Interviewer: One arginine stands out at this site, a long, charged side chain on a helix otherwise rich in leucine. It belongs to our target, a GntR family transcriptional regulator from Microvirga.

The target sequence, possibly a single domain, is MSDILSLRSIVAEKIAASILSGEFEPGAQLKEAALAERLGVSRAPVREALRLLEERRLVESHPYSGARVTVFTPEDVADLYELREVLEARAAYKAAMRATEEDIAELKAIIDQEATQISGEAVEATGDEPNIDFHQKIIQISGNREFARLMNNDFWRYNRILYRMHWGRKEGRDEERHIEHVRIFEAIQSGDGPLAELLMRRHVQSTRVVIGEARQVRYGRRASDKV

The starting minibinder, 83 residues long, is MTKEELKERKKELDKAADEAYDKLMEENKDKIEEIFDKIKESKDDEELHAKYYNELKDLFKKIDAEWEKEIDKLHIKYLGVPR

A model of the two together, with the target as the first chain:
């Protein structure tokens, strides 16, 4: 592997971090020269990093304005959640059939950490402990490499930020989400594939935020077709 | 209705639809928990497990159907036309 390939990955991670932190807002223009200067690198690894981020939908190329941070429309978010619903439900089924005792322990640890964060009794973790999302862990346990490729680390980080920044969270939703995670975990722990699948599908449906046009599409609409 | 008014009405519709869903889930919370517990207790009895699994599935279908009816009402209320 050339040094440029490794460098492009480092640059991509730094740009991704700035997007996920909100330093680069959705729709913001990402100019190669400015990024190269800011990051202390030449323009080539920046260009390659932006192509990598485009493949993962964090960045969009535009013919006349260059690269921009991706903006999801309400319709895009609805489509994203439909994809999540189908794939994650199947992943939960497979995880229930395949989880090892180690996988179960790891899922339990994620749920326990979640519970302490809700109660406000969280102990400050060291900076070295990885945080892995409950959904991401289930994709991993499912053993389907294509699920993991499509729903990679950038997918989960960006999805989490997008949900928080654009679609809001309701008061009490964290507690409801935790209960739903526990039920999915229990189904996986007991090896109940059909139940895990049903509960995950329901869970993803319940976390979806849908605005206007997407709800019309979902509910048999086409007010325009009534002409 | 102006474009800004329509946009605001759609936001209100979405919020009301979410609240209607939450209310339906809360109204069925005890029943859902009861069925889930029965599924767990019956994990070693294939026929009984399938019965309770189907009961949970049917309850979710009923909740969704009720939510669709509420959304129809809310659509007229906030946007002035049926879906």
């Amino acid at each position: 592997m050339s040094d440029i390939l490794s460098l492009r990955s480092i640059v991509a991670e730094k740009i991704a971090a700035s997007i996920l932190s909100g330093e680069f807002e959705p729709g913001a223009q990402l100019k190669e020269a400015a990024l190269a200067e800011r990051l202390g690198v030449s323009r080539a690894p920046v260009r390659e990093a932006l192509r990598l981020l485009e493949e993962r939908r964090l960045v969009e190329s535009h013919p006349y304005s260059g690269a921009r941070v991706t903006v999801f429309t309400p319709e895009d978010v609805a489509d994203l959640y439909e994809l999540r619903e189908v794939l994650e439900a199947r992943a939960a089924y497979k995880a229930a059939m395949r989880a090892t005792e180690e996988d179960i322990a790891e899922l339990k640890a994620i749920i326990d950490q979640e519970a302490t964060q809700i109660s406000g009794e969280a102990v400050e973790a060291t900076g070295d402990e990885p945080n892995i999302d409950f959904h991401q862990k289930i994709i991993q346990i499912s053993g389907n490499r294509e699920f993991a490729r499509l729903m990679n680390n950038d997918f989960w980080r960006y999805n989490r930020i997008l949900y928080r920044m654009h679609w809001g969270r309701k008061e009490g939703r964290d507690e409801e989400r935790h209960i739903e995670h526990v039920r999915i975990f229990e189904a996986i722990q007991s090896g109940d594939g059909p139940l895990a699948e049903l509960l995950m599908r329901r869970h993803v449906q319940s976390t979806r935020v849908v605005i206007g046009e997407a709800r019309q599409v979902r509910y048999g609409r086409r007010a325009s077709d009534k002409v | 209705m102006t474009k800004e008014e329509l946009k605001e009405r759609k936001k209100e519709l979405d919020k009301a639809a979410d609240e209607a869903y939450d209310k339906l889930m809360e109204e069925n919370k005890d029943k859902i928990e009861e069925i889930f517990d029965k599924i767990k207790e019956s994990k070693d009895d294939e026929e009984l497990h399938a019965k309770y699994y189907n009961e949970l599935k049917d309850l979710f279908k009923k909740i969704d159907a009720e939510w669709e009816k509420e959304i129809d009402k809310l659509h007229i209320k906030y946007l002035g036309v049926p879906r």

How do they meet?

Designer: The structures and outcomes here are all computed, not measured. That arginine is the target's Arg202, contacted by the binder's Tyr21, Phe60 and Asp64. Nearby, the binder's two helices cover the target's Pro194, Leu195, Leu198 and Leu199, with polar contacts around the edge.

Interviewer: The first round changes the binder's His49 to Asn and Arg83 to Leu. What happens?

Designer: The pair is predicted to be severely damaging. His49, in the second helix, had hydrogen-bonded to the target's Asp192, and the terminal Arg83 had rested against the target's Tyr219. The variant cannot be placed reliably, so either loss could be responsible.

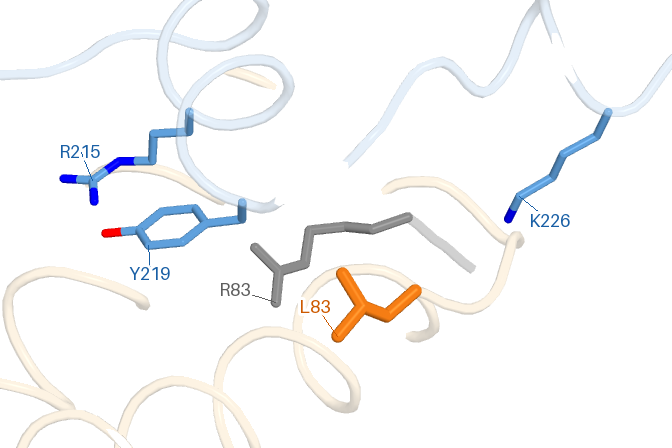
Arg83 to Leu on the earlier pose, near the target's Arg215, Tyr219 and Lys226, with the old side chain gray, the new one orange and target residues blue. The close-ups each come from a single predicted structure, whose polar contacts are dashed; the text counts only contacts that most of the models share.

Interviewer: What about Asp18 to Ser and Tyr21 to Glu, in the first helix?

Designer: They are predicted to be tolerated, without gain, so the starting design stays. Position 18 only grazes the target's Lys170 either way. Position 21 trades its hydrogen bond to Arg202 for salt bridges with the target's Arg208 and Arg215, apparently an even exchange.

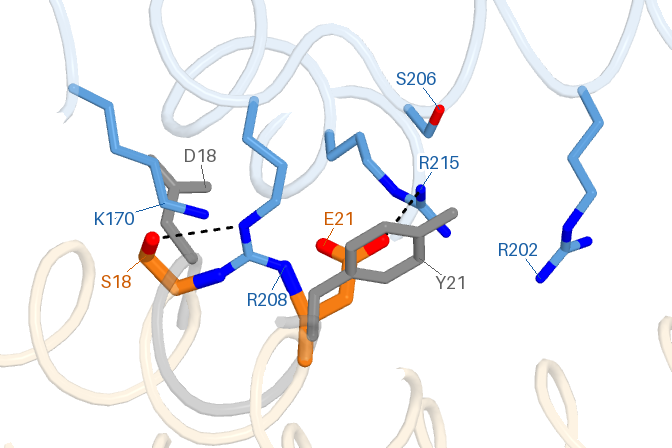
Tyr21 to Glu and Asp18 to Ser, with the target's Lys170, Arg202, Arg208 and Arg215.

Interviewer: And Phe60 to Gln with Trp67 to Glu?

Designer: That variant underperforms badly in silico, with no dependable binding arrangement. Both positions are in the second helix, where Phe60 had lain against the target's Leu198 and Arg202, while Trp67 only brushed its Arg215. A polar amide probably covers a leucine poorly, though losing the tryptophan may also matter.

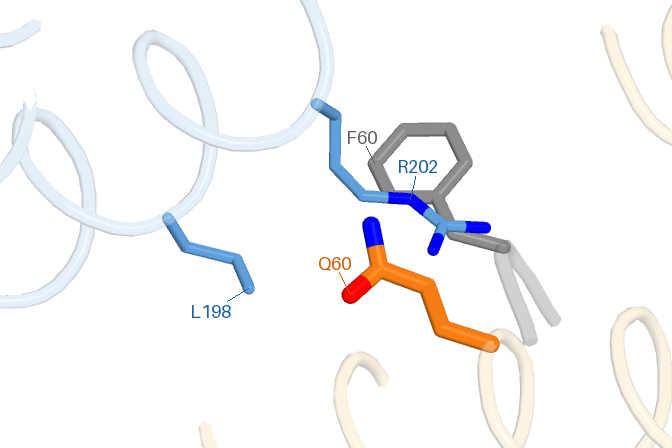
Phe60 to Gln, with the target's Leu198 and Arg202.

Interviewer: Suppose it is Phe60 to Ile, with Glu68 to Arg?

Designer: Heavy damage is predicted, and the placement is again uncertain. Isoleucine is hydrophobic, but lacks a flat ring to lay against Leu198 and Arg202. Meanwhile position 68, which had touched the target's Tyr219, turns positive near an arginine-rich surface. Either could hurt.

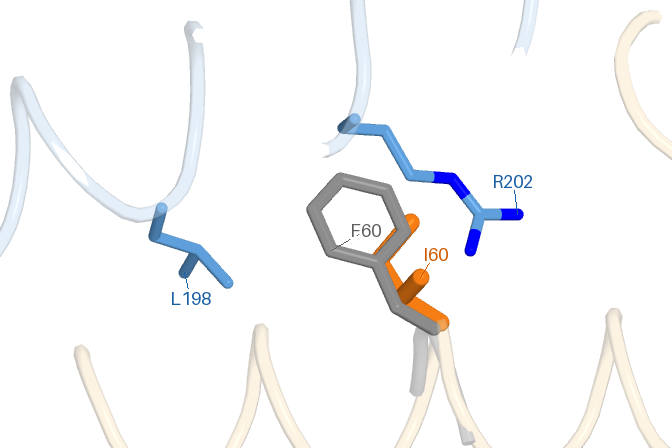
Phe60 to Ile on the earlier pose, with the target's Leu198 and Arg202.

Interviewer: How do Glu33 to Asp and Tyr53 to Met fare?

Designer: Together they outperform the start in silico, giving the best design so far. Asp33, in the first helix, keeps the salt bridge to the target's Arg183. Met53, in the second, covers the target's Pro194, Leu195 and Leu198 as tyrosine did. Flexible methionine may fit that nonpolar patch more closely, but the unchanged partners don't explain the gain.

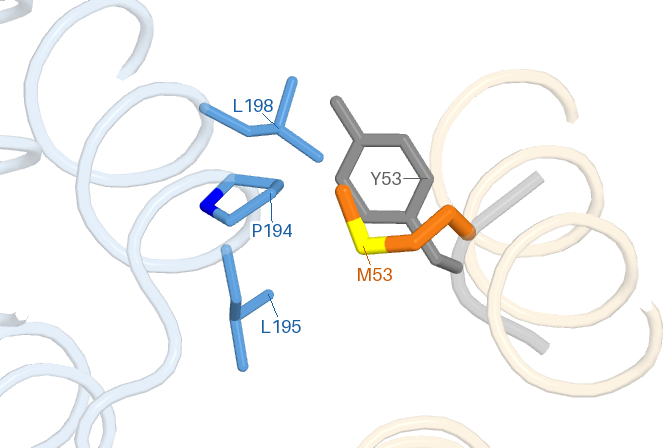
Tyr53 to Met, with the target's Pro194, Leu195 and Leu198.

Interviewer: Early in the first helix, what do Lys10 to Leu and Asp14 to Gln do?

Designer: They are predicted to be advantageous, and both carry forward. Position 10 gives up a salt bridge to the target's Glu213 for hydrophobic contact with its Ile211. Asp14 had hardly reached the target's Trp167; the longer Gln14 meets it and hydrogen-bonds to the backbone of Arg208 and Val210. The binder also shifts, bringing its Ile71 against Val210, so the benefit may be spread out.

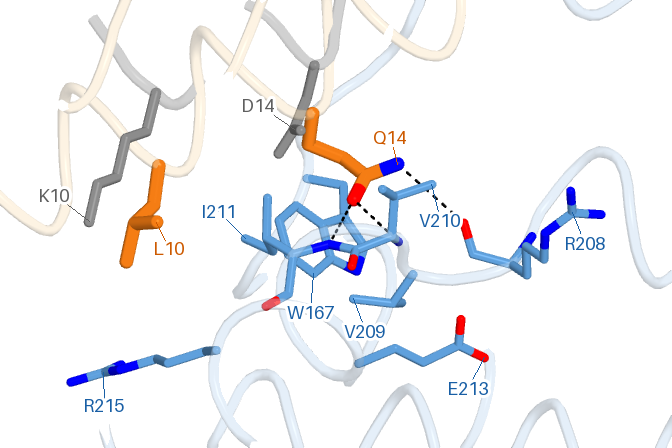
Asp14 to Gln and Lys10 to Leu, with the target's Trp167, Arg208, Val210, Ile211 and Glu213.

Interviewer: At the far end, Leu79 to Met and Arg83 to Trp?

Designer: The prediction is essentially unchanged, and neither is kept. Neither residue at 79 holds a lasting contact. Arg83 had touched the target's Ala214, whereas Trp83 spreads across its Val210, Arg215 and Tyr219. The binder moves, and its Tyr21 and Asp64 reach Arg208, yet the added contacts bring no evident benefit.

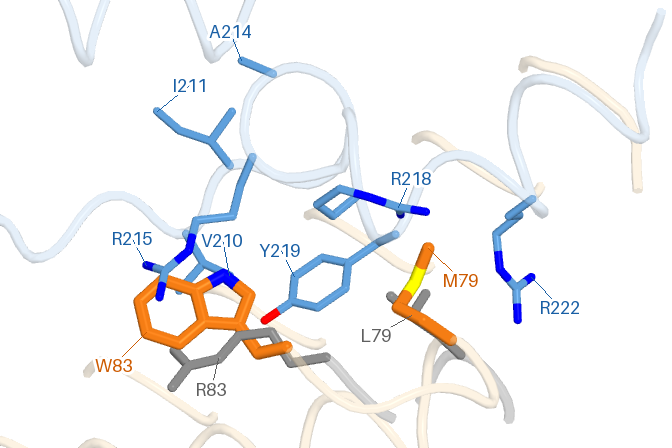
Arg83 to Trp and Leu79 to Met, with the target's Val210, Ala214, Arg215 and Tyr219.

Interviewer: What comes of Lys57 to Glu and His75 to Phe, in the second helix?

Designer: This pair outperforms the best design so far in silico and replaces it. Glu57 largely withdraws from Leu198, which the lysine had touched. Phe75 meets Ala214 as histidine did, with a less polar ring that may suit a methyl group better. Elsewhere, the binder's Gln14 leaves Trp167, its Lys7 arrives there, its Asp18 pairs with the target's Arg169, and its Asp22 escapes the like charge of the target's Glu176. Neither change can be credited alone.

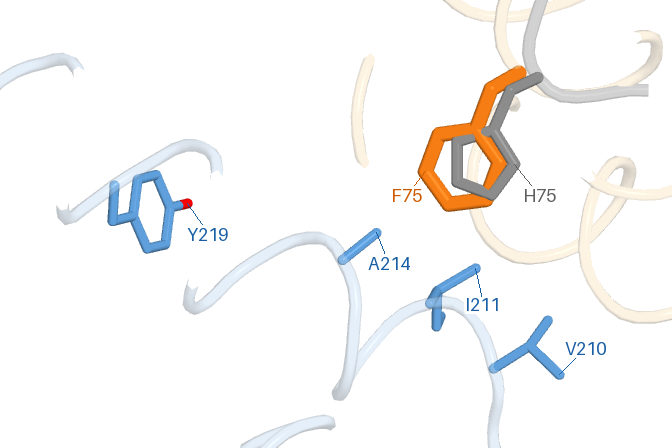
His75 to Phe, with the target's Val210, Ile211, Ala214 and Tyr219.

Interviewer: Then Lys7 to Met and Lys43 to Arg?

Designer: Both are predicted to be tolerated as a pair, and are left behind. Met7 lies on Trp167 as the lysine did, suggesting that contact needs no charge. Arg43, in the loop between the helices, still touches the target's Ser190 but loses the hydrogen bond to its backbone.

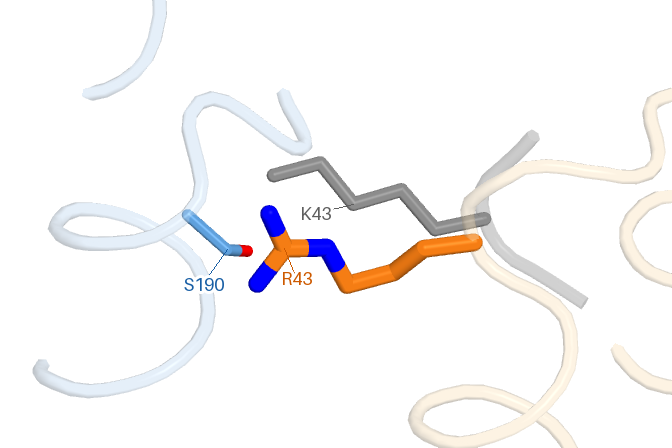
Lys43 to Arg, with the target's Ser190.

Interviewer: How about Gln14 to Trp with Asp18 to Gln?

Designer: It underperforms in silico. Trp14 finds no stable partner, forfeiting glutamine's backbone hydrogen bonds and its contact with the target's Val209. Neutral Gln18 loses the Arg169 salt bridge and leans on the target's Arg173 instead. As the binder shifts, its Lys7 leaves Trp167 and its Leu10 and Leu13 leave Ile211, suggesting that the polar contacts help hold this helix in place.

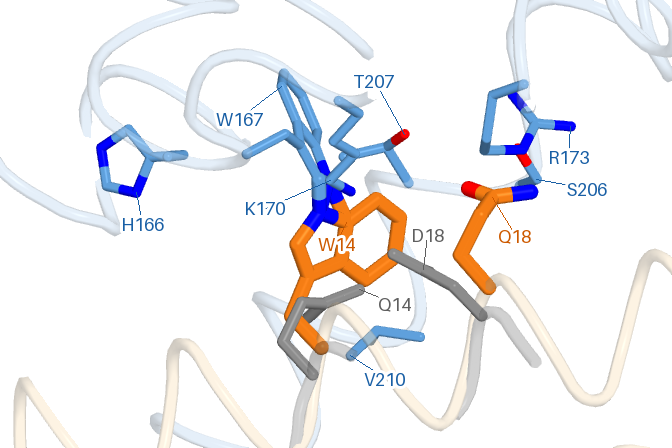
Gln14 to Trp and Asp18 to Gln, with the target's Trp167, Lys170, Arg173 and Val210.

Interviewer: And Ala17 to Phe with Asp64 to Glu?

Designer: The prediction is that they are damaging. Ala17, in the first helix, had skimmed Val210; the bulkier Phe17 reaches the target's Glu213 and Ala214. Glu64 keeps aspartate's charge but loses the Arg202 salt bridge. The binder moves, gaining contact around Arg183 and Leu199 while releasing Trp167 and Ile211. Extra bulk or extra length may spoil the fit.

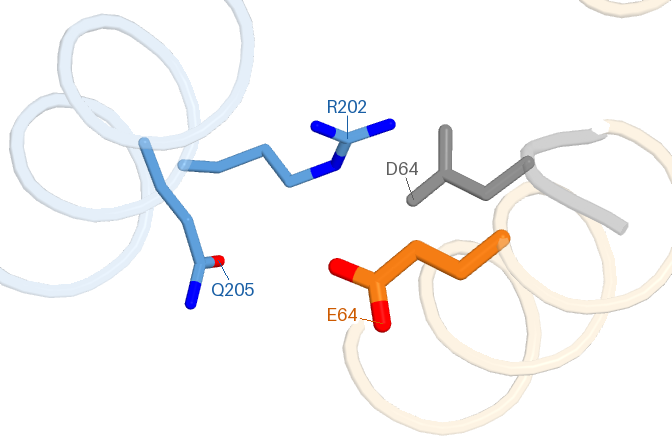
Asp64 to Glu, with the target's Arg202 and Gln205.

Interviewer: What of Lys11 to Arg and Phe60 to Val?

Designer: In silico they underperform by a wide margin, leaving no trustworthy model of the complex. Lys11 had touched Trp167, close to the like-charged Lys170, and arginine preserves that charge. Valine seems the likelier cause, being probably too short to span Leu198 and Arg202.

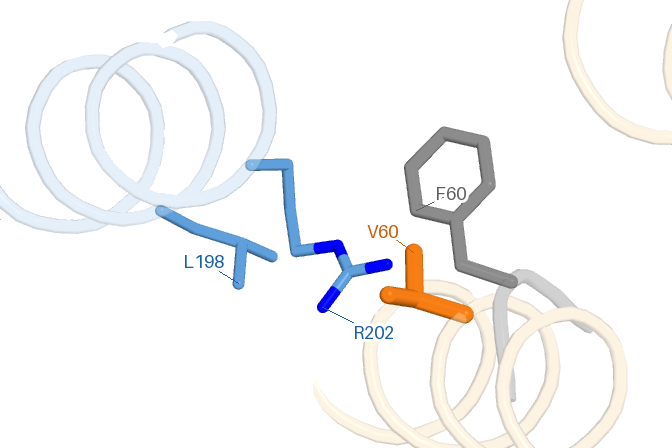
Phe60 to Val, with the target's Leu198 and Arg202.

Interviewer: Where do Lys40 to Pro and Leu79 to Phe lead?

Designer: To a variant predicted to be damaging. Pro40 loses the salt bridge to the target's Glu186, and proline can distort a helix. Phe79, like leucine, makes no lasting contact. The binder's Lys7 also leaves Trp167, and its Asp18 switches from Arg169 to Lys170.

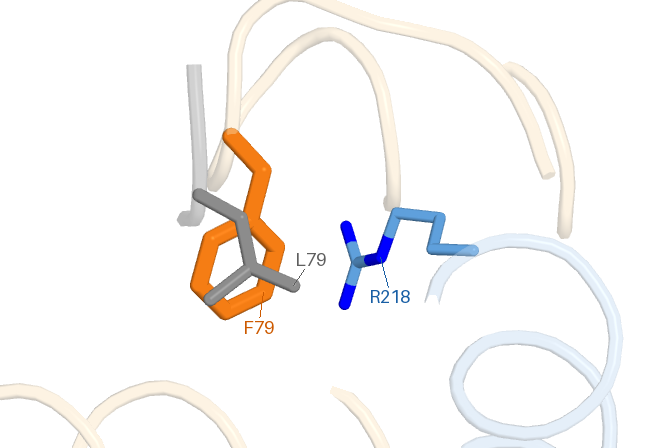
Leu79 to Phe, with the target's Arg218.

Interviewer: And Lys40 to Val, alongside Leu10 to Phe?

Designer: That combination is predicted to be tolerated, with no advance. Phe10 retains Ile211 and adds the target's Trp167, Val217 and Tyr219. Val40 loses the Glu186 salt bridge and just brushes Leu195. So either that bridge is dispensable, and proline posed a separate problem, or the ring compensates.

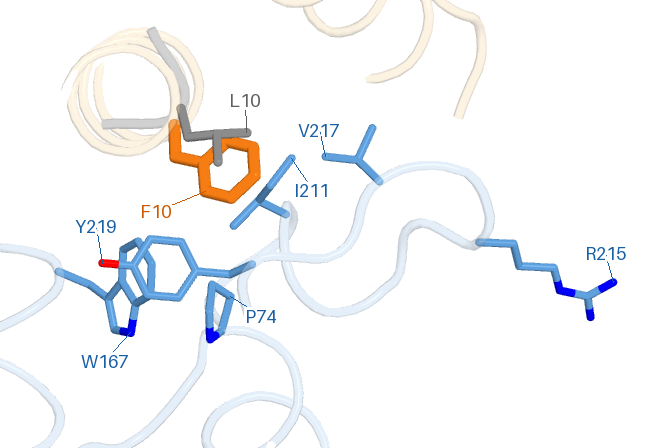
Leu10 to Phe, with the target's Trp167, Ile211, Val217 and Tyr219.

Interviewer: What about Met25 to Glu and Glu68 to Gln?

Designer: They come out level in silico and are not adopted. Met25, in the first helix, had scarcely met Arg202; Glu25 forms a salt bridge with it, but approaches the target's negative Glu180. Gln68 loses its bridge to Arg208, and the binder's Asp64 switches there from Arg202. The acids seem simply to swap duties.

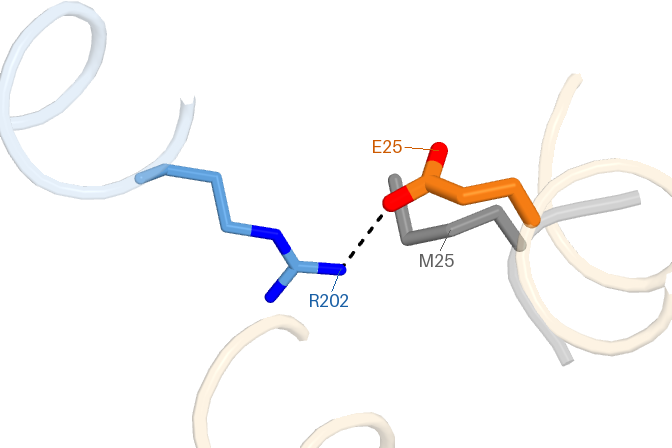
Met25 to Glu, with the target's Arg202.

Interviewer: How does Tyr21 to Met do with Phe60 to Ala?

Designer: It is predicted to be very damaging, and no convincing placement emerges. Tyr21 had hydrogen-bonded to Arg202 and touched the target's Ser206. Both rings beside Arg202 are now gone, and alanine presumably leaves Leu198 poorly covered.

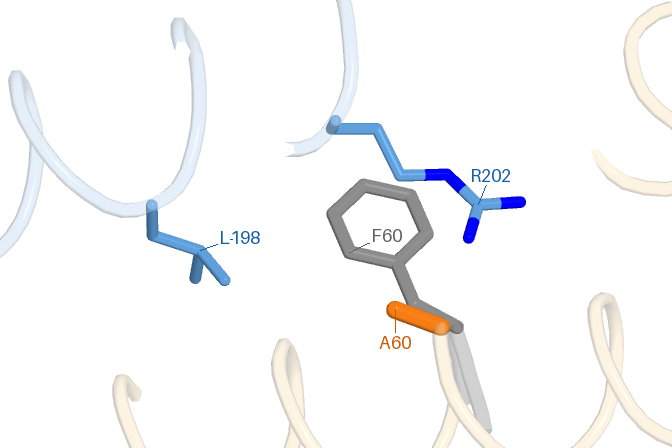
Phe60 to Ala on the earlier pose, with the target's Leu198 and Arg202.

Interviewer: And Lys11 to Asn with Tyr21 to Gln?

Designer: These are predicted to be tolerated, without displacing the best design so far. Asn11 nearly loses Trp167 but removes the like charge near Lys170. Gln21 keeps Ser206 and lets go of Arg202. That latitude points toward Phe60 as the costly loss when it changed alongside these positions.

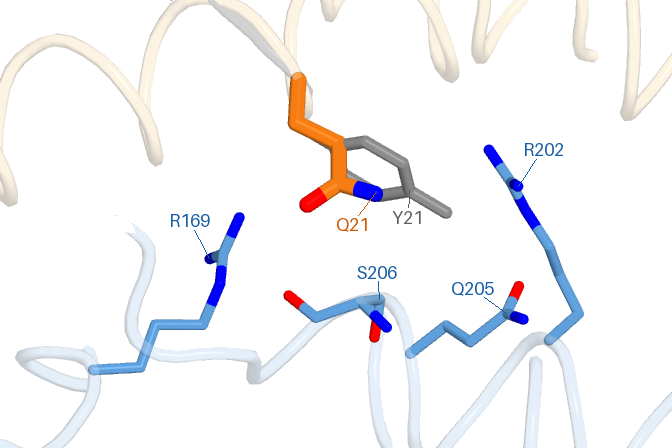
Tyr21 to Gln, with the target's Arg169, Arg202, Gln205 and Ser206.

Interviewer: What happens with Tyr21 to Phe and Phe36 to Tyr?

Designer: No real difference is predicted, so neither is kept. Phe21 still touches Arg202 and Ser206, without the hydrogen bond. Tyr36, in the first helix, stays against Arg183 and Leu199, exchanging contact with Leu195 for a hydrogen bond to Glu186. Neither hydroxyl appears decisive.

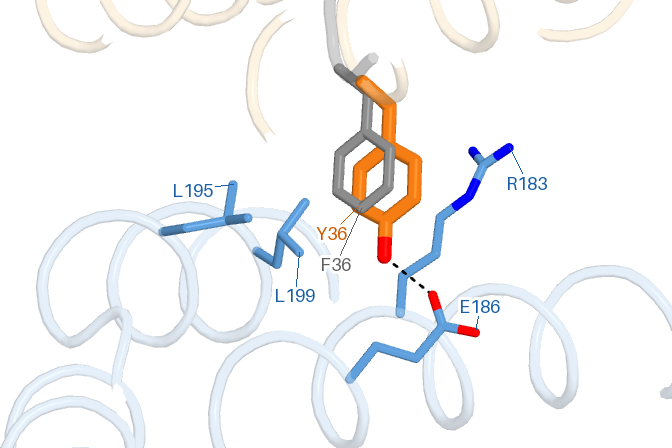
Phe36 to Tyr, with the target's Arg183, Glu186, Leu195 and Leu199.

Interviewer: Which design is best overall?

Designer: The one from round eight, combining Lys10 to Leu, Asp14 to Gln, Glu33 to Asp, Tyr53 to Met, Lys57 to Glu and His75 to Phe. It far outperforms the start in silico, with a confidently modelled interface.

Its sequence is MTKEELKERLKELQKAADEAYDKLMEENKDKIDEIFDKIKESKDDEELHAKYMNELEDLFKKIDAEWEKEIDKLFIKYLGVPR

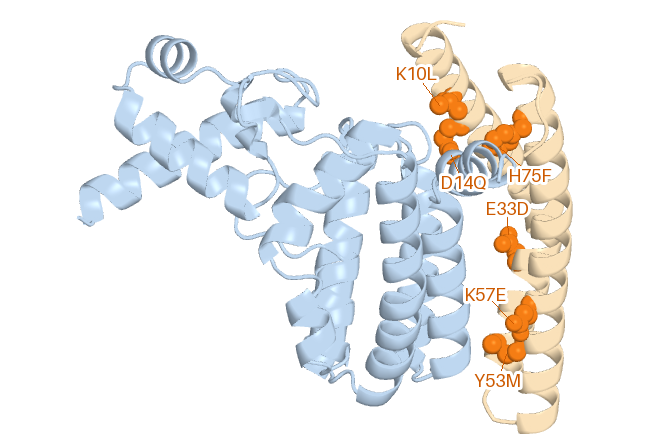
The final complex, with the target pale blue, the binder pale orange and side chains that differ from the start as orange spheres.

Interviewer: So what does this target want from a binder?

Designer: The predictions favor hydrophobic cover for the target's Pro194, Leu195, Leu198 and Leu199, supplied by the binder's Phe36, Ile39, Met53, Leu56 and Phe60. The ring at 60 looks most important: every variant lacking it fares far worse, though each carries another change too. They also favor nonpolar side chains at binder positions 10, 13, 71 and 75, facing the target's Val210, Ile211 and Ala214, with Gln14 bonding to the nearby backbone.

Around these patches, the binder's Asp18, Asp22, Asp33, Asp64 and Glu68 answer the target's arginines, and its His49, never changed alone, is prudent to keep against the target's Asp192. Binder positions 7, 11 and 21 appear forgiving. The predictions argue against replacing Phe60, placing proline at 40, or pairing bulky rings at 14 or 17 with changes to Asp18 or Asp64. Extra contacts at the binder's tail bring no predicted gain.